# Designing an antibody Fv against Adf-1

## The starting design

The starting design is an antibody Fv that sits on a mostly helical, largely acidic face of transcription factor Adf-1 from Eumeta variegata. Every structure and outcome here comes from a model's prediction, not from an experiment.

Target: MTDDLIELVRQRKVIYDSKCKDYKDHFMRNAAWEEIAEILEQPVNKCKDDWAKLRNAFASALKRRRNKKSGQAAAALVPWKYEESLSFLLPYMECRSTKQM

Starting design: VH: QVQLVQSGGGVVQPRRSLRLSCAASGFTSNNPQMHWVRQAPGKGLEWVAVIGPTPSLIYYADSVKGRFTVSRDNSKNTLYLQMNSLRAEDTSVYYCARGEPFTNRPFGYIEVMATWGQGTLVTVSS VL: QPVLTQPPSASGSPGQRVTISCSGSSSNPWGNYVNWYQQLPGTAPKLLIYSNNERLSGVPDRFSGSKSGTSASLAISGLQSEDEAVYYCAAREKRRALAWVFGGGTKLTVL

Predicted complex (target, then binder):
């Protein structure tokens, strides 16, 4: 389930926290993904691909929220389903971070 | 340290409703997973429900699904269990438990039910 | 429904070592993480061991956990009278990030 993937990633800072000691360590990142894949009983690449889609969708949701602040009526926008669940990513959202899987 | 204080238990007739509360005393900066676990008299522990840091992440044990609703009010640091259509087999001490982050990996946290409330007795009796 | 199987009782004399088992079925779970709880009479459960073998801070080192495959064990060495309690294993439900299942509990008697 998507909610389970989000929570498992939230618990593994090496995947998303650029200030984490091992953030750039491919062995540690791969180990984190292998553990998630084992728990979910899904292929590692599927877990990574699904996460990339979620991160991209979250970035798009944040962009729509910024456009709402520029004059669009607030009641016209429905929050994206996972926006609150992914809010732990807010401190780590950078314009050029999309390559840091 | 966070302490969990429970209230709302009591004796109730079958098919009636009851709401349990679990208030955290002490401040925490994170919104942990919160759980309900019950124990029938003289029996073992049965995990009942969880609510995640966000309200969209909710799971129930099959024994209570459709009858019980878990919710939380983060502004009050309070967890709730709404129990509808109560049955005699729901008679138990109900514990709330708070997830605590522990690191046992080179990366990130595992949340484990570590802080528990004192328990609240619910008796369903005709 | 996942099931974790524990012996209903165990016993030992002061100073001895006792081991409490926790076995998963082929349909249970396994995740790599088994936790152990102690429940003294009339009290809420207390976490002792998390992630198979990690002792919570403040838990005496005579408590230890291990796991092999679908089977886990809690060992208590140097048994003391205050160790008389019910011990539960717990594990996450398969394919879930948040859901847990408890074993049936083992009542430990200190002779």
């Amino acid at each position: 389930m998507t909610d389970d993937l989000i929570e498992l990633v939230r618990q593994r800072k090496v995947i998303y926290d650029s200030k984490c000691k091992d953030y750039k360590d491919h062995f540690m990142r791969n180990a984190a993904w292998e553990e998630i894949a084992e728990i979910l009983e899904q292929p590692v690449n599927k877990c990574k691909d699904d996460w990339a889609k979620l991160r991209n969708a979250f970035a798009s949701a944040l962009k729509r929220r910024r456009n709402k602040k520029s004059g669009q009526a607030a009641a016209a926008l429905v929050p994206w389903k996972y926006e609150e669940s992914l809010s732990f990513l807010l401190p780590y959202m950078e314009c050029r971070s999309t390559k840091q899987m | 340290q966070v302490q969990l204080v429970q209230s709302g238990g009591g004796v109730v007739q079958p098919r009636r409703s009851l709401r349990l509360s679990c208030a955290a005393s002490g401040f925490t900066s994170n919104n942990p997973q919160m759980h309900w676990v019950r124990q029938a008299p003289g029996k073992g522990l049965e995990w009942v429900a969880v609510i995640g840091p966000t309200p969209s992440l909710i799971y129930y044990a099959d024994s209570v699904k459709g009858r019980f609703t878990v919710s939380r009010d983060n502004s009050k640091n309070t967890l709730y269990l709404q129990m509808n259509s109560l049955r005699a087999e729901d008679t138990s001490v109900y514990y709330c438990a708070r997830g605590e982050p522990f690191t046992n990996r080179p990366f990130g946290y595992i949340e484990v039910m570590a802080t528990w409330g004192q328990g609240t007795l619910v008796t369903v009796s005709s | 429904q996942p099931v974790l199987t524990q012996p209903p009782s165990a016993s030992g004399s002061p100073g001895q070592r006792v081991t409490i088992s926790c076995s998963g079925s082929s349909s249970n779970p396994w995740g790599n993480y088994v936790n152990w709880y102690q429940q003294l009479p009339g009290t809420a459960p207390k976490l002792l061991i998390y992630s198979n073998n990690e002792r919570l801070s403040g838990v005496p080192d005579r408590f230890s956990g291990s796991k092999s495959g679908t089977s886990a064990s809690l060992a208590i060495s140097g048994l003391q009278s205050e160790d008389e309690a019910v011990y539960y294993c717990a594990a996450r439900e398969k394919r879930r990030a948040l859901a847990w299942v408890f074993g049936g509990g083992t009542k430990l008697t200190v002779l």

Numbering is sequential along each chain, and antibody residues are marked heavy or light.

In CDR-H3, heavy F107 lies against target R12, V14, A31, A32 and E35, heavy Y109 makes a main-chain hydrogen bond with target Q11, and heavy E111 forms a salt bridge with target R10. CDR-L3 spans target D4 and E41, while CDR-H2 reaches target E84 and S85.

## The rim of the interface

Q: Trial 1. Is the heavy T54A variant predicted to bind more strongly than the starting design?

A: No, it is about equivalent. Threonine rests against target E84, whereas alanine rests against target S85, and heavy F107 loses touch with target V14. The threonine hydroxyl seems dispensable here. The starting design remains the current lead.

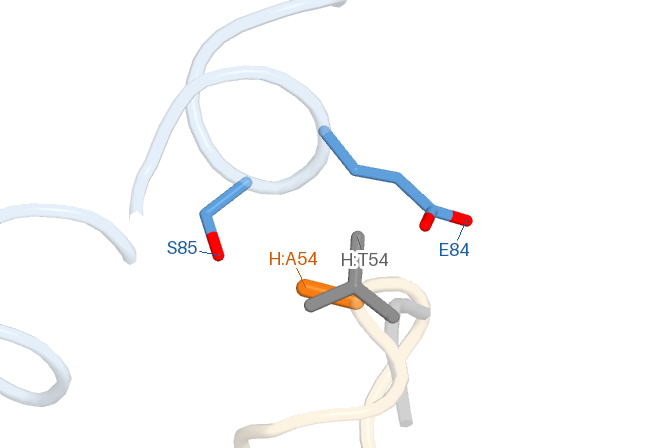
Heavy T54A beside target E84 and S85, with the old side chain gray, the new one orange and target residues blue. Throughout, dashed lines are the polar contacts of just the one model drawn; only those that persist from model to model count as bonds in the text.

Q: Trial 2. What is the predicted binding outcome of heavy Y59H + light R95W?

A: A reduction. Heavy Y59 hydrogen-bonds to target D4, and light R95 lies along target L40 and E41. The variant cannot be placed reliably. Histidine's shorter reach or the loss of arginine's charge beside an acid could be responsible. Neither mutation is kept.

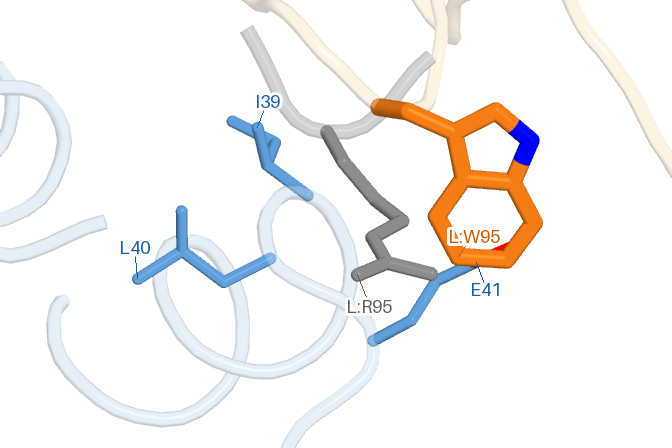
Light R95W, laid onto the earlier design's pose, with target I39, L40 and E41.

Q: Trial 3. True or false: heavy P106I is expected to outperform the current lead in binding.

A: False, it is expected to underperform badly. Proline contacts target M28, and with isoleucine no dependable pose emerges. Both are nonpolar, so proline's restraint on the loop backbone may be what matters. Proline stays.

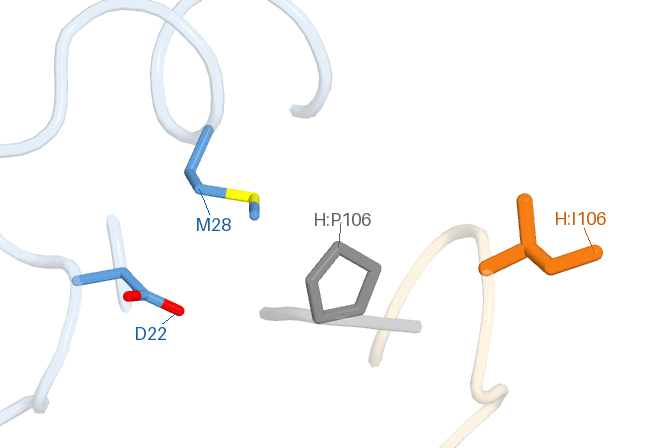
Heavy P106I, overlaid on the earlier pose, with target D22 and M28.

Q: Trial 4. Rate heavy Q33L + light R96N for predicted binding: helps, hurts, or neutral?

A: Hurts, severely. Heavy Q33 hydrogen-bonds to target E7, and light R96 forms a salt bridge with target D4. The variant's placement is uncertain, but leucine's side chain cannot hydrogen-bond and asparagine has no charge. Either loss could matter, and both mutations are dropped.

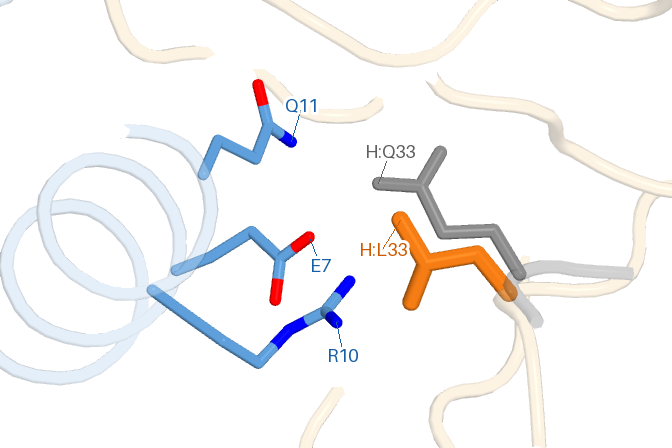
Heavy Q33L, overlaid on the earlier pose, with target E7, R10 and Q11.

## The CDR3 loops and their surroundings

Q: Trial 5. Is heavy Y109R + light R92S a stronger predicted binder than the current lead?

A: No, weaker. Heavy Y109 bonds to the backbone of target Q11 and leans on target K13, while light R92 has no stable target contact. The variant finds no clear pose. Arginine near target K13 may be repelled, though serine's share is unknown. The pair is discarded.

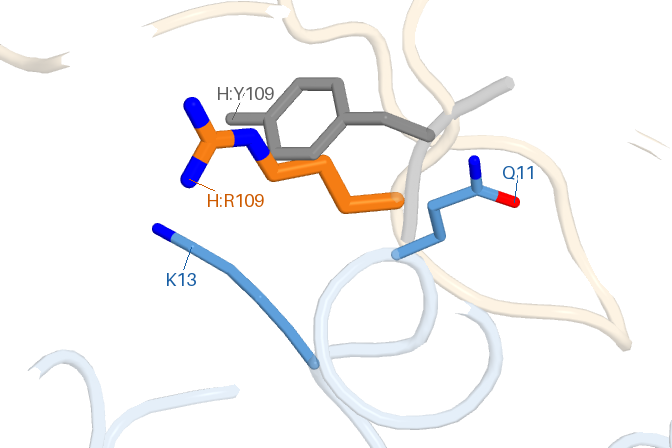
Heavy Y109R with target Q11 and K13.

Q: Trial 6. What is the computed binding outcome of light R95H?

A: A reduction. Arginine lies along target L40 and E41, and the histidine variant has no trustworthy placement. This lone mutation shows that the position matters, plausibly because a long, positive side chain suits the acidic edge. Arginine stays.

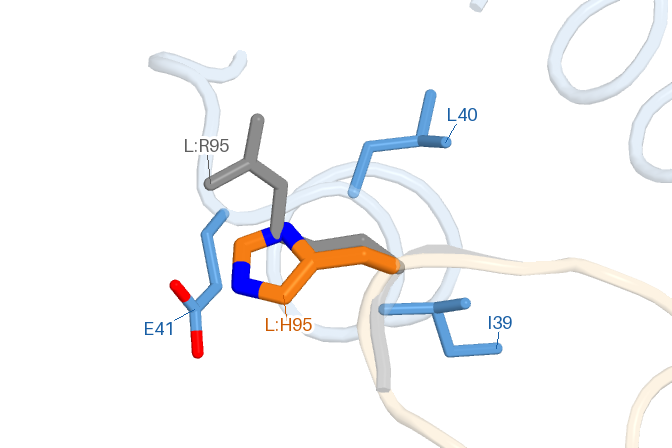
Light R95H with target I39, L40 and E41.

Q: Trial 7. True or false: heavy Y109F is predicted to bind better than the current lead.

A: True. Phenylalanine keeps the main-chain bond to target Q11 and now touches target R10 and Q11 as well as K13. Heavy F107 also gains backbone hydrogen bonds with target K13 and V14. Removing the hydroxyl apparently lets the loop settle closer. This variant becomes the current lead.

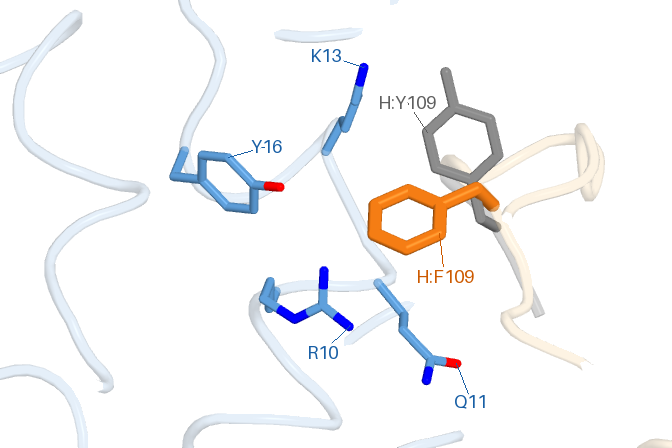
Heavy Y109F with target R10, Q11, K13 and Y16.

Q: Trial 8. Rate heavy T54A on this background: is it predicted to help, hurt, or be neutral?

A: Neutral. Alanine touches target E84 as threonine does, while light R95 loses a salt bridge with target E41. The smaller side chain seems sufficient but brings no clear advantage, so it is not adopted.

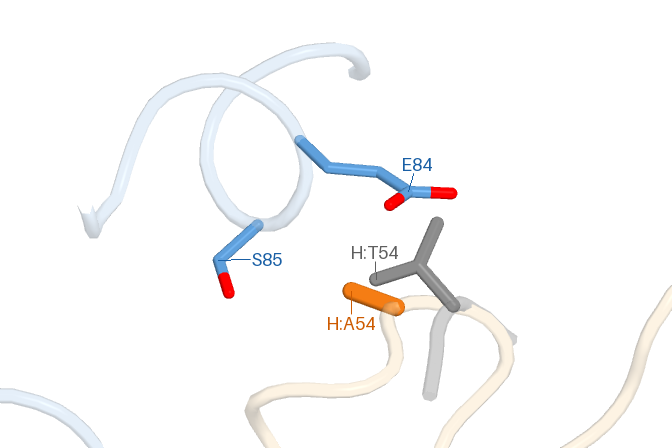
Heavy T54A with target E84 and S85.

Q: Trial 9. Is heavy F107Y + light R95K modelled as a stronger binder than the current lead?

A: No, weaker. Tyrosine hydrogen-bonds to target E35 but gives up packing against target V14, A31 and E35, along with the backbone bond to V14. Lysine keeps the salt bridge with target E41 but loses a backbone bond to target I39. Heavy L57 gains contact with target E7. The added hydroxyl may unseat the ring, but either mutation could be at fault, and neither is kept.

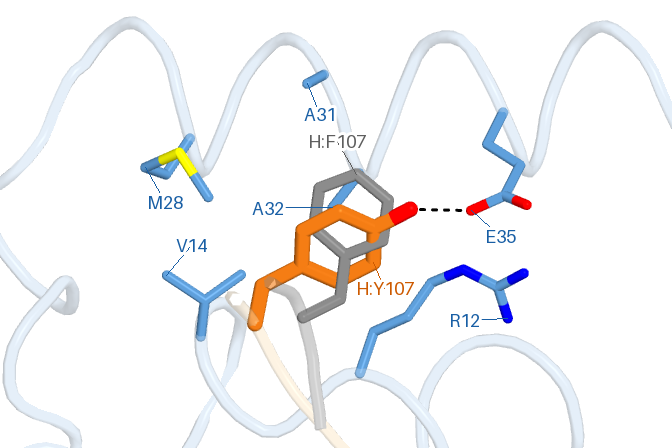
Heavy F107Y with target R12, V14, M28, A31, A32 and E35.

## CDR-H2 and the tip of CDR-H3

Q: Trial 10. What is the predicted binding outcome of heavy P55V + light A99V?

A: An improvement. Heavy position 55 only grazes target E84 before and after, and light position 99 makes no lasting target contact. Nearby, however, heavy T54 and S56 gain hydrogen bonds to target E84, and heavy S56 also packs against it. Replacing proline may let CDR-H2 adjust, though neither mutation can be credited alone. Both join the current lead.

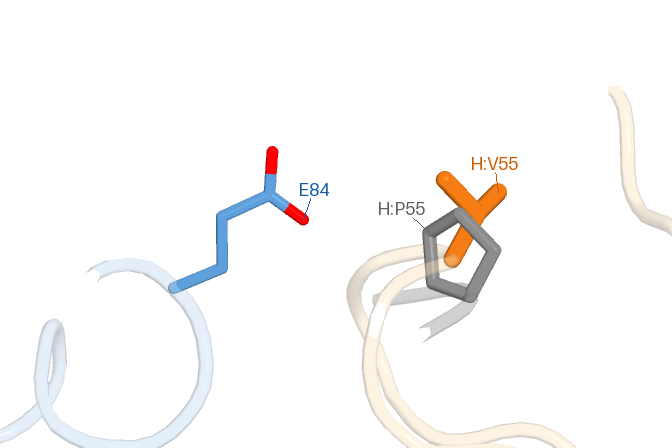
Heavy P55V with target E84.

Q: Trial 11. True or false: heavy Q33R + heavy F107I is expected to outperform the current lead.

A: False, it is expected to underperform. Arginine turns the hydrogen bond with target E7 into a salt bridge but sits near the positive target R10. Isoleucine retains only packing on target R12 and the backbone bond to target K13. Heavy L57 also leaves target D3, and light R95 loses its backbone bond to target I39. Repulsion and lost packing may outweigh the new bridge. Both mutations are dropped.

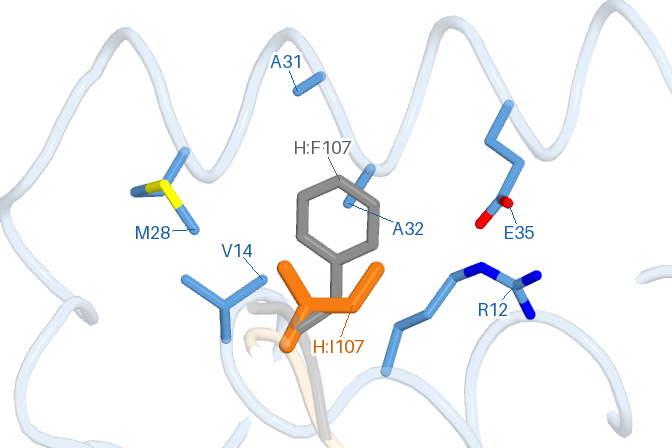
Heavy F107I with target R12, V14, M28, A31, A32 and E35.

Q: Trial 12. Rate the predicted effect of heavy T54A on the current lead: helps, hurts, or neutral?

A: Helps. Alanine still touches target E84, but threonine's hydrogen bond to it disappears, as does packing by heavy S56. These contacts do not explain the gain. The mutation is neutral in trials 1 and 8, so its value seems to depend on context, perhaps the adjacent heavy V55. It is carried forward.

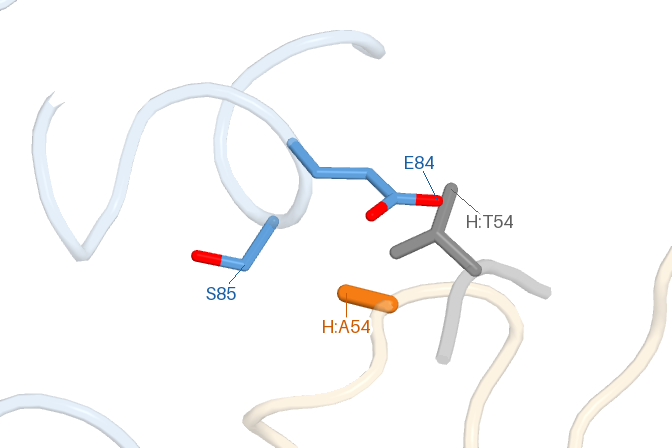
Heavy T54A with target E84 and S85.

Q: Trial 13. Is heavy F107I + heavy E111D a stronger predicted binder than the current lead?

A: No, far weaker. Phenylalanine spans target R12, V14, M28, A31, A32 and E35, whereas isoleucine touches only M28 and loses the backbone bonds. Aspartate keeps the salt bridge with target R10 but not a backbone hydrogen bond to target Q11. Light N32 and L98 lose contacts with target E35 and D3, respectively. The missing ring is a plausible cause, though the shorter acid may contribute. Neither is kept.

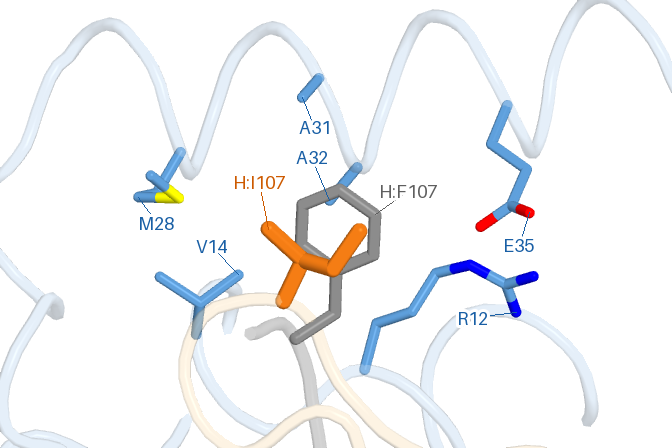
Heavy F107I with target R12, V14, M28, A31, A32 and E35.

Q: Trial 14. What is the modelled binding outcome of heavy A54T + heavy F107V?

A: A large reduction. Threonine touches target E84 as alanine does, but reverses the gainful mutation of trial 12. Valine reaches only target M28 and A32, without the backbone bonds, and is probably too small for the site. Light N32 and Y33 lose contacts with target E35, and light L98 with target D3. The current lead stands.

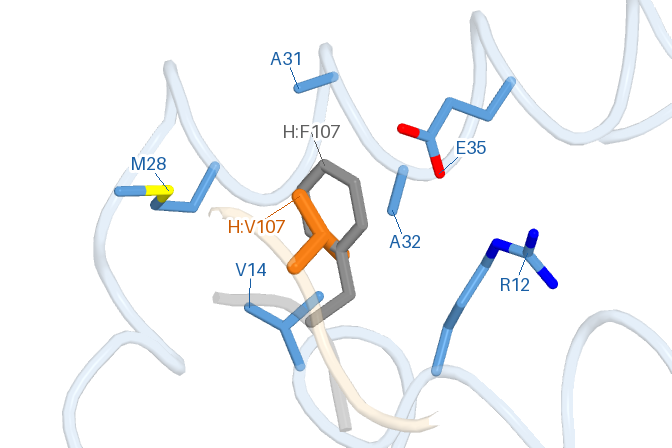
Heavy F107V with target R12, V14, M28, A31, A32 and E35.

Q: Trial 15. True or false: heavy L57T + heavy R105P is predicted to outperform the current lead.

A: True. Leucine lies against target D3, while threonine just brushes target S85. Arginine sits near the positive target K21, while proline has no persistent target contact. The gain could reflect less repulsion, a stiffer loop or a more polar residue beside an acidic surface. Both mutations are carried forward.

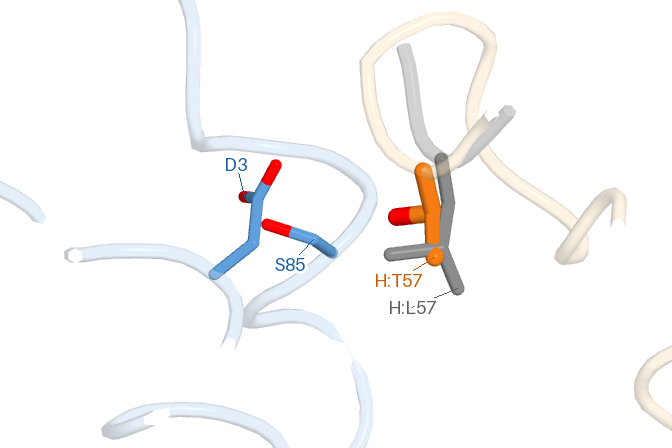
Heavy L57T with target D3 and S85.

## Along CDR-H3

Q: Trial 16. Rate heavy E111Q for computed binding: helps, hurts, or neutral?

A: Hurts, greatly. Glutamate pairs with target R10 despite lying near the negative target E7. Glutamine is similar in size but uncharged, and the variant has no reliable pose. The salt bridge appears to be worth more than the repulsion costs. Glutamate stays.

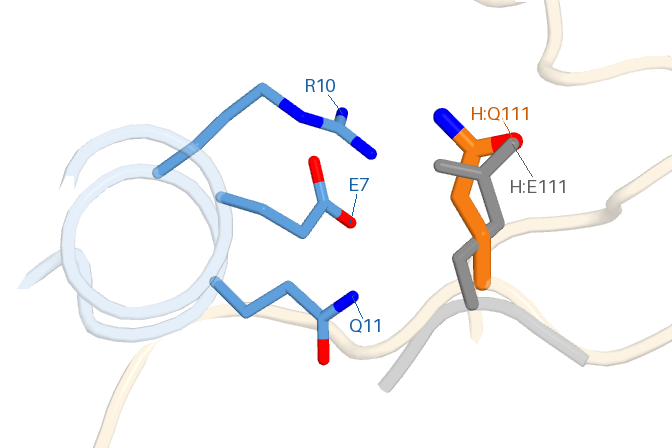
Heavy E111Q, overlaid on the earlier pose, with target E7, R10 and Q11.

Q: Trial 17. Is heavy G108D expected to bind more strongly than the current lead?

A: No, much more weakly. Glycine and aspartate both only skim target Q11, R12 and K13. However, neighboring heavy F107 loses its backbone bonds with target K13 and V14 and its packing on V14. Glycine probably permits a backbone shape that aspartate disfavors, and it is retained.

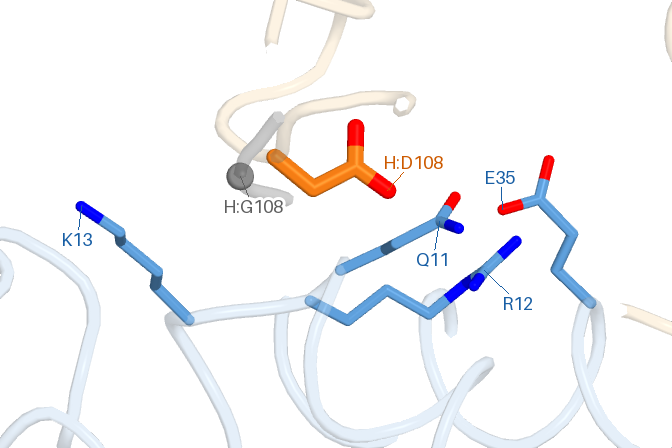
Heavy G108D with target Q11, R12, K13 and E35.

Q: Trial 18. What is the predicted binding outcome of heavy G99A + heavy P105S?

A: A reduction. Neither position holds a target contact before or after. Heavy E111 gains a backbone hydrogen bond to target Q11, but heavy P106 comes away from target M28. This suggests a change in loop shape, which either mutation could cause. Neither is kept.

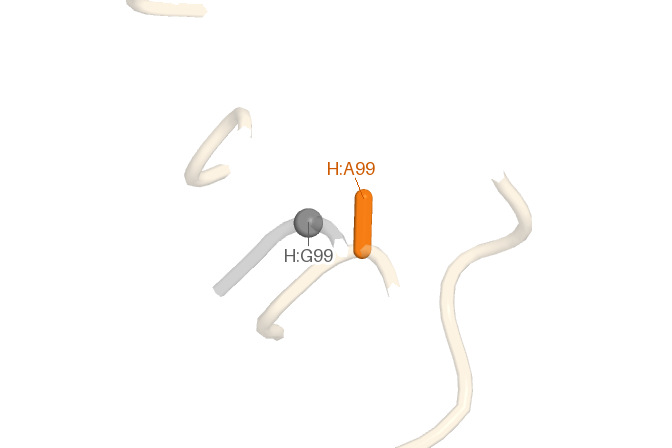
Heavy G99A, with no target residue close enough to be drawn.

## The whole interface

The best design comes from trial 15 and is predicted to bind far better than the start. It carries heavy T54A + P55V + L57T + R105P + Y109F and light A99V.

Final design: VH: QVQLVQSGGGVVQPRRSLRLSCAASGFTSNNPQMHWVRQAPGKGLEWVAVIGPAVSTIYYADSVKGRFTVSRDNSKNTLYLQMNSLRAEDTSVYYCARGEPFTNPPFGFIEVMATWGQGTLVTVSS VL: QPVLTQPPSASGSPGQRVTISCSGSSSNPWGNYVNWYQQLPGTAPKLLIYSNNERLSGVPDRFSGSKSGTSASLAISGLQSEDEAVYYCAAREKRRALVWVFGGGTKLTVL

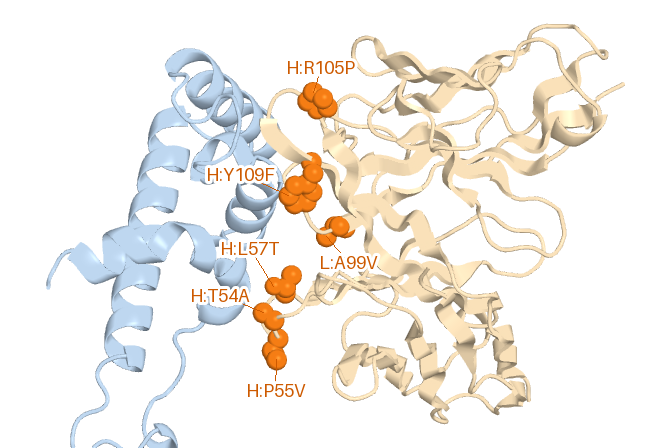
The final complex, with the target pale blue, the binder pale orange and side chains that differ from the start as orange spheres.

## What this target wants from a binder

The predictions favor a CDR-H3 whose backbone pairs with target Q11, K13 and V14. Phenylalanine suits heavy 107 and 109, glycine at heavy 108 and proline at heavy 106 appear to shape the loop, and glutamate at heavy 111 meets target R10.

Around this core, they favor polar or positive partners for the target's acids: heavy Q33 and light R92 for E7, heavy Y59 for D3, light Y33 for E35, and light K94 and R95 for E41. Light A97 and L98 add nonpolar packing around target E7. Alanine at heavy 54 is favored only once heavy V55 and light V99 are present.

The predictions argue against neutralizing heavy E111, or placing aspartate at heavy 108, isoleucine at heavy 106 or histidine at light 95. They also disfavor every tested variant with a smaller or more polar residue at heavy 107, although each of those carries a second mutation.